The target, an SMc04008-like domain-containing protein, poses a problem of mixed chemistry. Its helices and loops place hydrophobic side chains among acidic, basic and neutral polar groups, so a binder has to cover greasy surface without stranding charges or hydrogen-bonding groups away from water.

The target sequence is: MPDTTAAPTSAPTSGMPDLTPDQRTAFEAAAFRRLLAHLDTRSDVQNIDLMTLAGFCRNCLSNWYRDAAEASGQPLTKERSREIVYGMPYDEWREKHQREANADQQAAFEIARPKE

The starting binder, an 82-residue miniprotein, is: SDERRRKKALKKMLKERKEYLEEWEEDLEEKKERARRLLADDDPDREAIRALEFMINYVEIMIDEYELQIKRIERELEELEG

In silico complex, binder last:
């Protein structure tokens, strides 16, 4: 027991153990679940506000989730991917929480968006 | 009457919003097709793909906005028409 210092399994160690692929996947999944739970406490924040501030929104997360599922050979519908991210059917979320963007929100987004 | 003028204004707004929605939907399809072409490249341009994904999400938000406006106008028209 006292002499069992295990090396990381994924790479040579230079002093700090690297995460295993399984640990990295698990921690990323847990962080993602926490992100979704947090967004659910902030249903007052509109998708346009997130796009302005961070360059992505809840729909972006659902598209990325769907892309990952397709890449793994388990395709999801757009509707199912949105339900996973929003915690409810997307049309229900829009009815309950989505508000029309006002002029200030539109102007802020136009300043922040990428220029093509 | 005021009600008749309101109905006429709403019908004009509804027509305009539906036309804008159609334009946004065409833009979305064009951007998605462009994204498919970029991803099919043997050496995909990841910066271009990321920028295009941002614009696709923006267009999807605009579609959601126009869909919401259309639903609200349709509800008001139904109430006025009885």
């Amino acid at each position: 027991m006292p002499d069992t210092t295990a090396a990381p399994t994924s790479a040579p160690t230079s002093g700090m153990p690297d995460l295993t692929p399984d640990q990295r996947t698990a921690f990323e999944a847990a962080a993602f679940r926490r992100l979704l739970a947090h967004l659910d406490t902030r249903s007052d924040v509109q998708n346009i506000d997130l796009m302005t501030l961070a360059g992505f929104c809840r729909n972006c997360l659902s598209n990325w989730y769907r892309d990952a599922a397709e890449a793994s050979g388990q395709p999801l519908t757009k509707e199912r991917s949105r339900e996973i991210v929003y915690g409810m059917p997307y049309d229900e979320w829009r009815e309950k929480h989505q508000r029309e963007a006002n002029a200030d929100q539109q102007a802020a987004f136009e300043i922040a968006r990428p220029k093509e | 009457s005021d009600e008749r003028r309101r109905k006429k204004a709403l019908k004009k707004m509804l027509k305009e919003r539906k036309e804008y929605l159609e334009e946004w939907e065409e833009d979305l399809e064009e951007k998605k097709e462009r994204a498919r072409r970029l991803l099919a490249d043997d050496d995909p341009d990841r910066e271009a793909i990321r920028a295009l994904e941002f614009m696709i999400n923006y267009v999807e938000i605009m579609i959601d906005e126009y869909e919401l406006q259309i639903k609200r106008i349709e509800r008001e028209l139904e109430e006025l028409e009885g």

All structures and binding effects here are computed estimates, untested by experiment. The starting binder, which has no reliable modeled position on the target, is the first lead, and each mutant is built on the current lead and compared with it.

## R34E

The R34E mutant is predicted to bind about as well as the starting design. The mutation reverses a charge in the binder's first helix, and E34 finds no consistent partner on the target. With no trustworthy starting complex, there are no earlier contacts to compare. R34 stays.

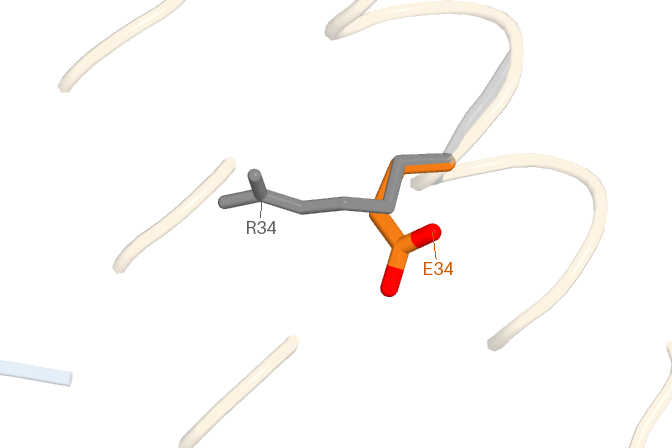
R34E with the old binder overlaid on the new pose, old side chain gray and new orange; target residues, blue in these close-ups, are too distant to appear. In every panel, a dashed line is a polar contact in that particular model; the discussion ignores those that don't recur across predictions.

## E65Q

With E65Q, the mutant is a better predicted binder than the current lead. The complex now has a defined arrangement, in which Q65, on the binder's second helix, rests against target A101 and hydrogen-bonds to its backbone. Glutamine keeps glutamate's shape but drops the charge and adds a hydrogen-bond donor, which plausibly suits a loop containing the target's acidic E100. This mutant becomes the lead.

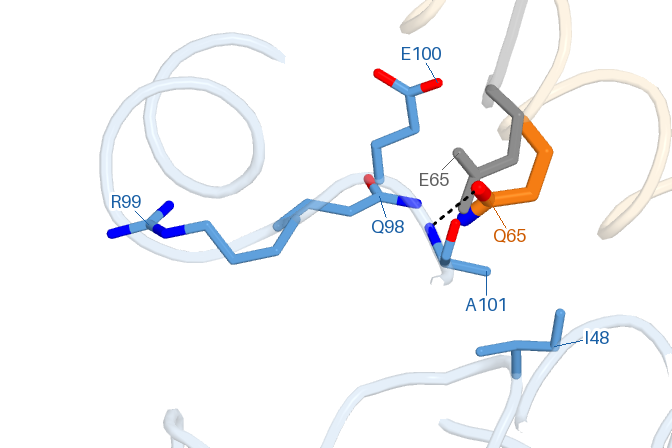
E65Q beside target I48, Q98, R99, E100 and A101.

## E60K

Modeling E60K suggests much poorer binding. In the lead, second-helix E60 hydrogen-bonds to target N63; with lysine, the binder no longer settles reliably on the target. Either the lost bond or the new positive charge could be responsible, and this mutant cannot separate them. E60 stays.

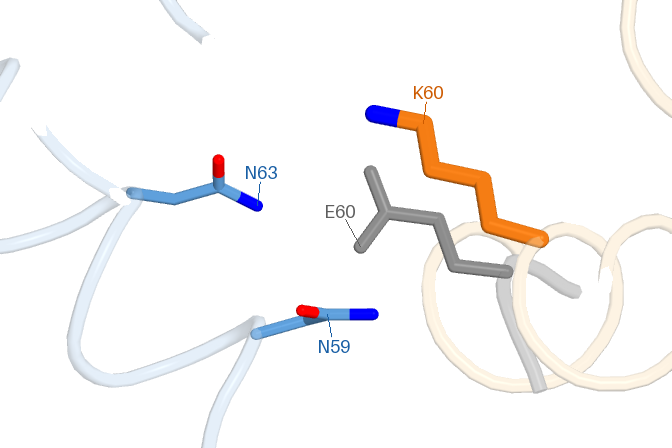
E60K near target N59 and N63.

## R36E

Swapping in R36E leaves predicted binding about the same. Neither arginine nor glutamate at this first-helix position keeps a contact with the target. A salt bridge appears elsewhere, between binder K71 and target E95, without an evident benefit. The lead is unchanged.

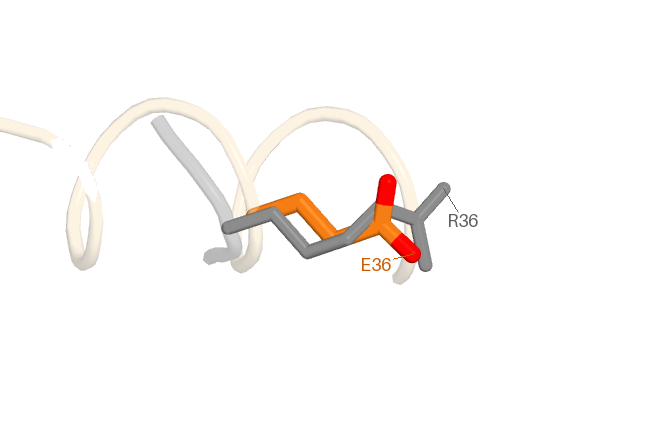
R36E, with no target residue near enough to draw.

## Y58W+D64N

Under Y58W+D64N, predicted binding improves. On the second helix, Y58 lies against target F109, R113 and P114, and the larger tryptophan keeps these contacts while reaching E110. At binder position 64, aspartate hydrogen-bonds to target N59 and Y90, whereas asparagine bonds to Y90 and R94.

Elsewhere, binder Q65 gains contact with target I48, binder I61 leaves target N47, and binder K32 moves away from the like-charged target K78. Broader aromatic packing and rearranged hydrogen bonds could both help, so neither mutation gets individual credit. Both are carried forward.

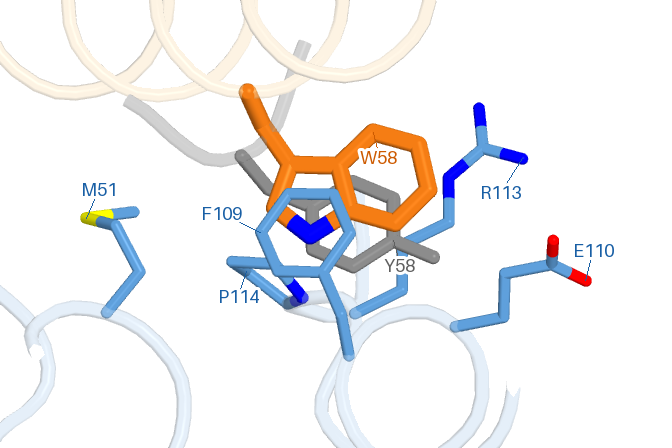
Y58W against target M51, F109, E110, R113 and P114.

## W58F+L68K

All told, the W58F+L68K mutant is expected to bind far more weakly. F58 keeps target F109, R113 and P114, loses E110, and adds M51 and A112. Farther along the second helix, K68 retains leucine's contacts with target Q98 and E100 and adds hydrogen bonds to the backbone of R94 and Q98. Binder F54 loses target G55.

These contacts do not explain so large a drop. The smaller ring or the cost of partly burying lysine might be responsible, but the two are entangled. W58 and L68 stay.

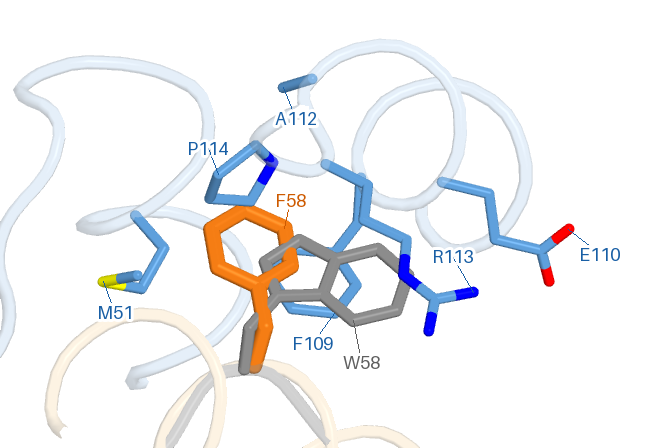
W58F among target M51, F109, E110, A112, R113 and P114.

## I61L

For I61L, the prediction is that the mutant binds about the same. Both isomers, midway along the second helix, touch target I48 and F109, with leucine exchanging M51 for N47. Binder Q65 loses target I48 but gains a hydrogen bond to the R99 backbone. This hydrophobic patch seems to accept either branching pattern, and I61 is retained.

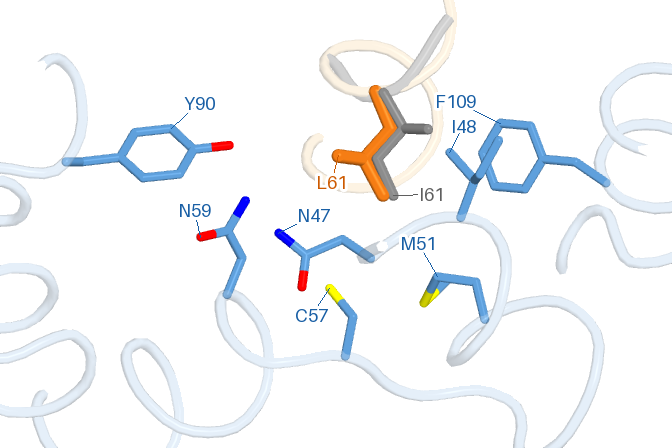
I61L near target N47, I48, M51 and F109.

## F54N+M55F

The F54N+M55F mutant is as good a predicted binder as the current lead. On the second helix, F54 contacts target M51, G55, C60 and P114, while the small, polar asparagine only grazes P114. Next door, F55 keeps methionine's contacts with target P114 and E116 and adds R113.

Binder W58 also gains a hydrogen bond to the target F109 backbone, and binder I61 regains target N47. Gains may offset losses, or neither mutation may matter much. Neither is kept.

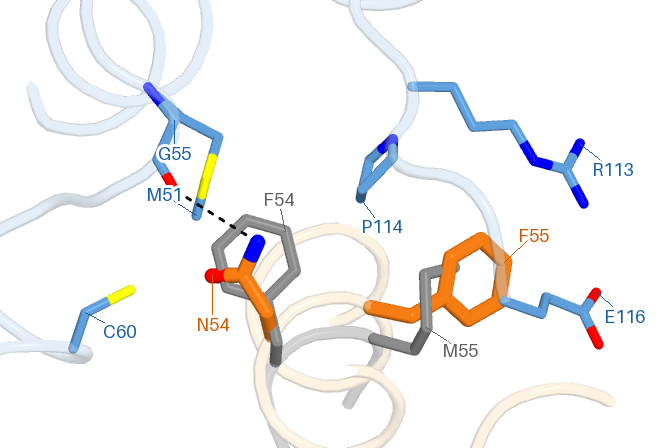
F54N+M55F near target M51, G55, C60, R113, P114 and E116.

## E60L

Modeling E60L suggests essentially unchanged binding. In this lead, binder E60 forms salt bridges with target K78 and R82, and leucine makes no lasting contact in their place. Elsewhere, binder W58 and I61 pick up target G55 and N47, while binder K71 approaches the like-charged target R94.

Exposed salt bridges often contribute little, because water already solvates both partners well. Since leucine is tolerated, the earlier E60K result more likely reflects positive charge near these basic residues than a need for glutamate, although that mutant came from a different lead. E60 stays.

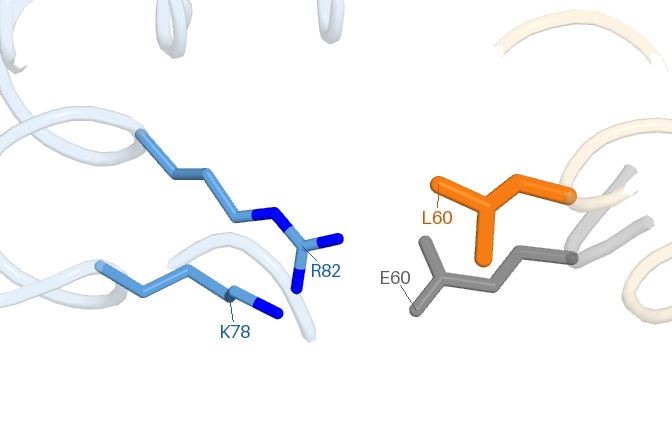
E60L opposite target K78 and R82.

## N64E

Swapping in N64E makes the binder a stronger predicted partner. Asparagine hydrogen-bonds to target Y90 and R94; glutamate bonds to Y90 and Q98 and lies against both Y90 and R94. Binder Q65 gains a hydrogen bond to the target R99 backbone, although binder K32 again sits near target K78.

Aspartate offered the same charge earlier, so glutamate's extra methylene may be what lets it pack while still reaching polar partners. This mutant becomes the lead.

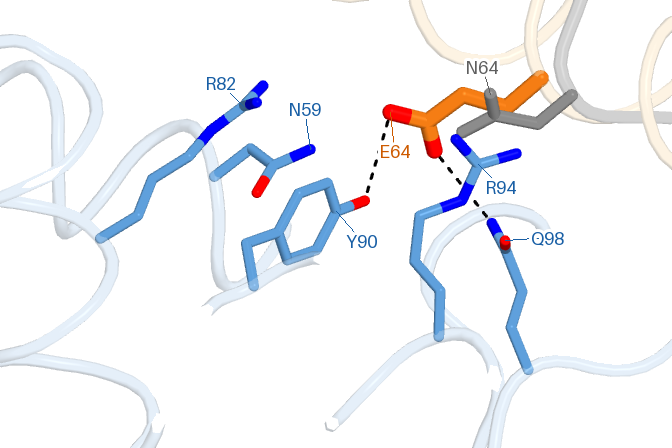
N64E among target N59, R82, Y90, R94 and Q98.

## Q65R

Under Q65R, predicted binding is much worse. Binder Q65 fits against target I48, E100 and A101 and hydrogen-bonds to the backbone of R99 and A101. With arginine, the model finds no dependable arrangement for the complex. Glutamate also gave none, which suggests that this spot needs a compact neutral amide more than a charge of either sign. Q65 stays.

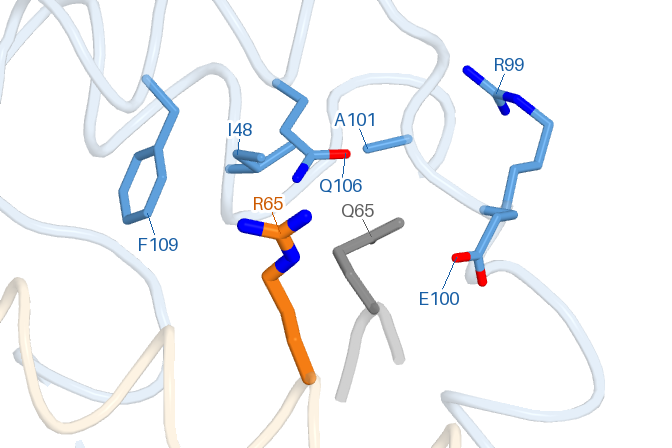
Q65R near target I48, R99, E100, A101, Q106 and F109.

## E64Y

All told, the E64Y mutant is predicted to bind more weakly. Tyrosine leans on target R94 and Q98 but gives up the Y90 contact and both of glutamate's hydrogen bonds. Binder N57 also loses target C60 and N63, and new contacts from binder I61 and M62 evidently do not compensate. Aspartate, asparagine and glutamate all hydrogen-bond to target Y90, so the rigid ring probably fits this polar site poorly. E64 stays.

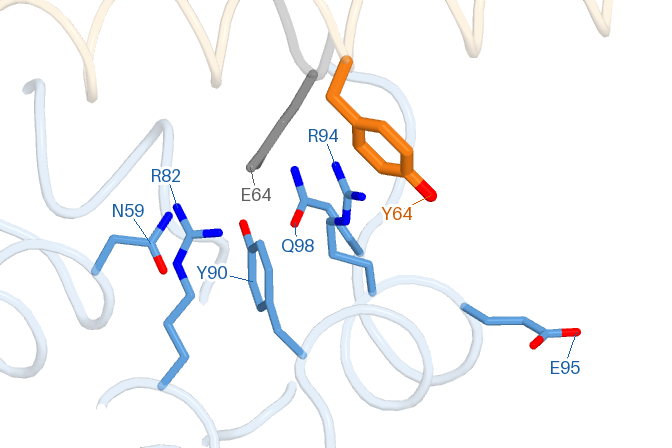
E64Y near target Y90, R94, E95 and Q98.

## L68Y

With L68Y, the predicted result is weaker binding. Binder L68 contacts target Q98 and E100, whereas tyrosine keeps only E100. Binder Q65 loses its E100 contact and its bond to the R99 backbone, and binder E60 loses its salt bridge to target R82. The bulkier ring may unseat the helix from this target loop, disturbing its neighbors. L68 stays.

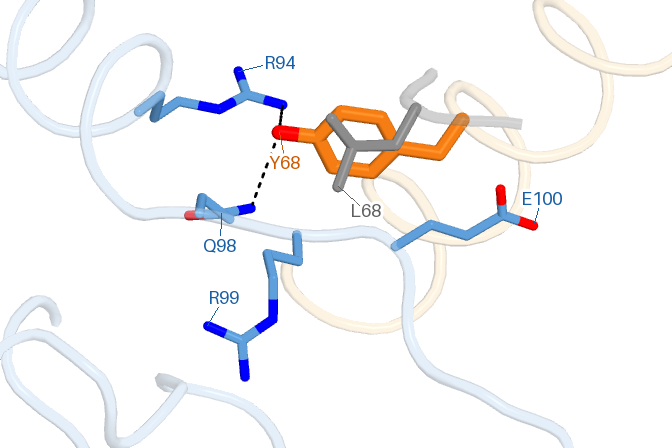
L68Y beside target R94, Q98, R99 and E100.

## F54M

The F54M mutant is a better predicted binder than the current lead. By this stage, binder F54 touches only target P114, while methionine turns to F56 and C60. A flexible, sulfur-containing chain can plausibly settle against these aromatic and cysteine side chains in a way that neither a stiff ring nor a short asparagine does. This mutant becomes the lead.

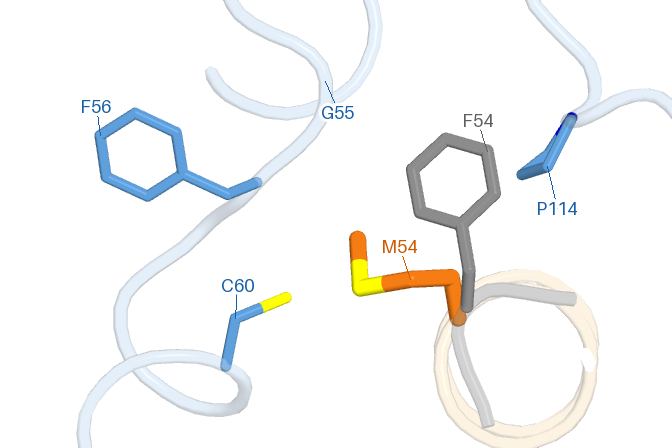
F54M near target G55, F56, C60 and P114.

## Q69R

Modeling Q69R suggests no real change in binding. On the second helix, glutamine and arginine both rest on target E100 and hydrogen-bond to Q106. Binder K71 gains a salt bridge with target E95, while binder R72 stops packing against E100. Either long polar side chain seems able to fill this role, and Q69 is retained.

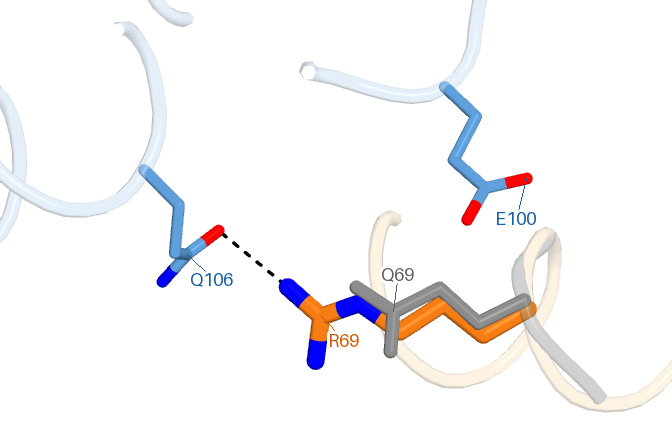
Q69R beside target E100 and Q106.

## E53Q

Swapping in E53Q leaves an equally good predicted binder. E53, on the second helix, sits near the similarly negative target D67, which glutamine only brushes. Removing the repulsion brings no clear gain, perhaps because water already screens it. E53 stays.

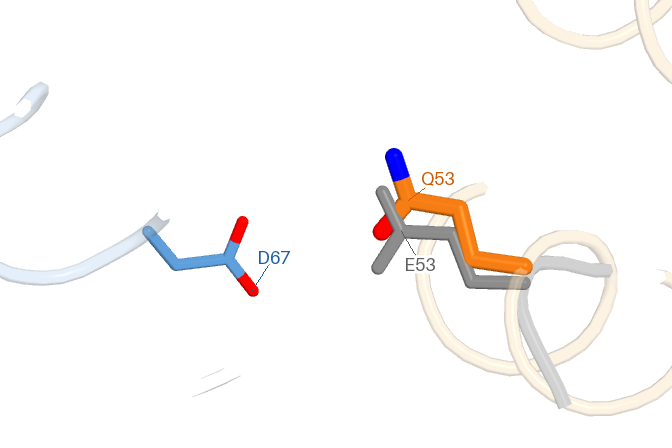
E53Q near target D67.

## M62Q

Under M62Q, predicted binding is essentially unaffected. Second-helix M62 lies against target F109 and E110; glutamine keeps F109, gives up E110 and hydrogen-bonds to Q106. Trading some packing for a polar bond appears roughly neutral on this mixed surface. M62 stays.

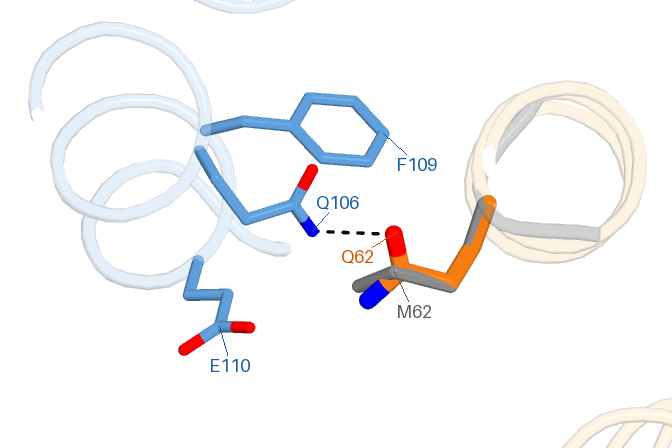
M62Q near target Q106, F109 and E110.

## M55K+E74K

All told, the M55K+E74K mutant is expected to bind no differently. Binder M55 rests against target E116, while lysine only skims P114, K115 and E116. Position 74, late in the second helix, has no persistent target contact with either charge. The salt bridge between binder K71 and target E95 reappears, again without evident benefit. Neither mutation is kept.

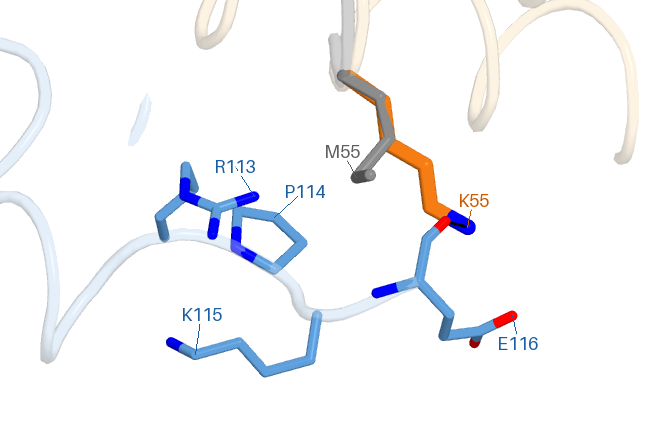
M55K near target R113, P114, K115 and E116.

## What the target asks of a binder

The best design overall carries F54M+Y58W+D64E+E65Q. It is predicted to bind far better than the start, with a confidently modeled interface.

Its sequence is: SDERRRKKALKKMLKERKEYLEEWEEDLEEKKERARRLLADDDPDREAIRALEMMINWVEIMIEQYELQIKRIERELEELEG

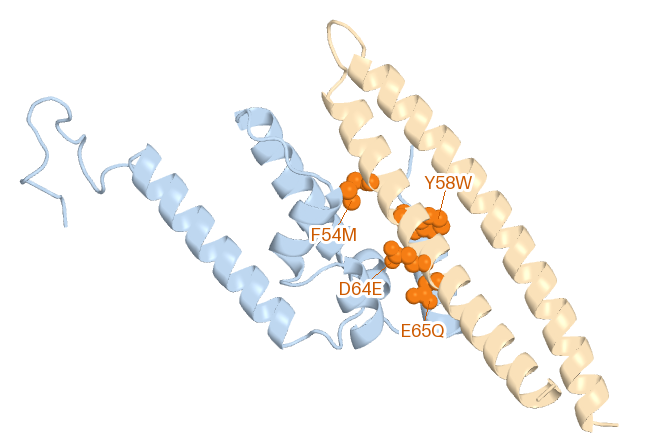
The final complex, with the target pale blue, the binder pale orange and side chains that differ from the start as orange spheres.

The predictions favor an interface carried by the binder's second helix, hydrophobic toward one end and polar toward the other. Methionine at 54 meets target F56 and C60, and a branched aliphatic residue at 61 covers I48 and F109. Tryptophan at 58 spans target M51, F109, E110, R113 and P114, though its contribution is never isolated.

In the polar part, the predictions favor glutamate at 64 for target Y90, R94 and Q98, glutamine at 65 for the backbone of R99 and A101, and leucine at 68 against Q98 and E100. Binder E67 and R72 add salt bridges to target R94 and E100, and the first helix contributes W24 against target R113 and R34 paired with E116.

Binder positions 53, 55, 62, 69 and 74 appear tolerant of the substitutions tried. The models disfavor either charge at 65, lysine at 60, tyrosine at 64 or 68, and the combination W58F+L68K. Overall, they reward close fit and well-placed hydrogen bonds more consistently than additional salt bridges.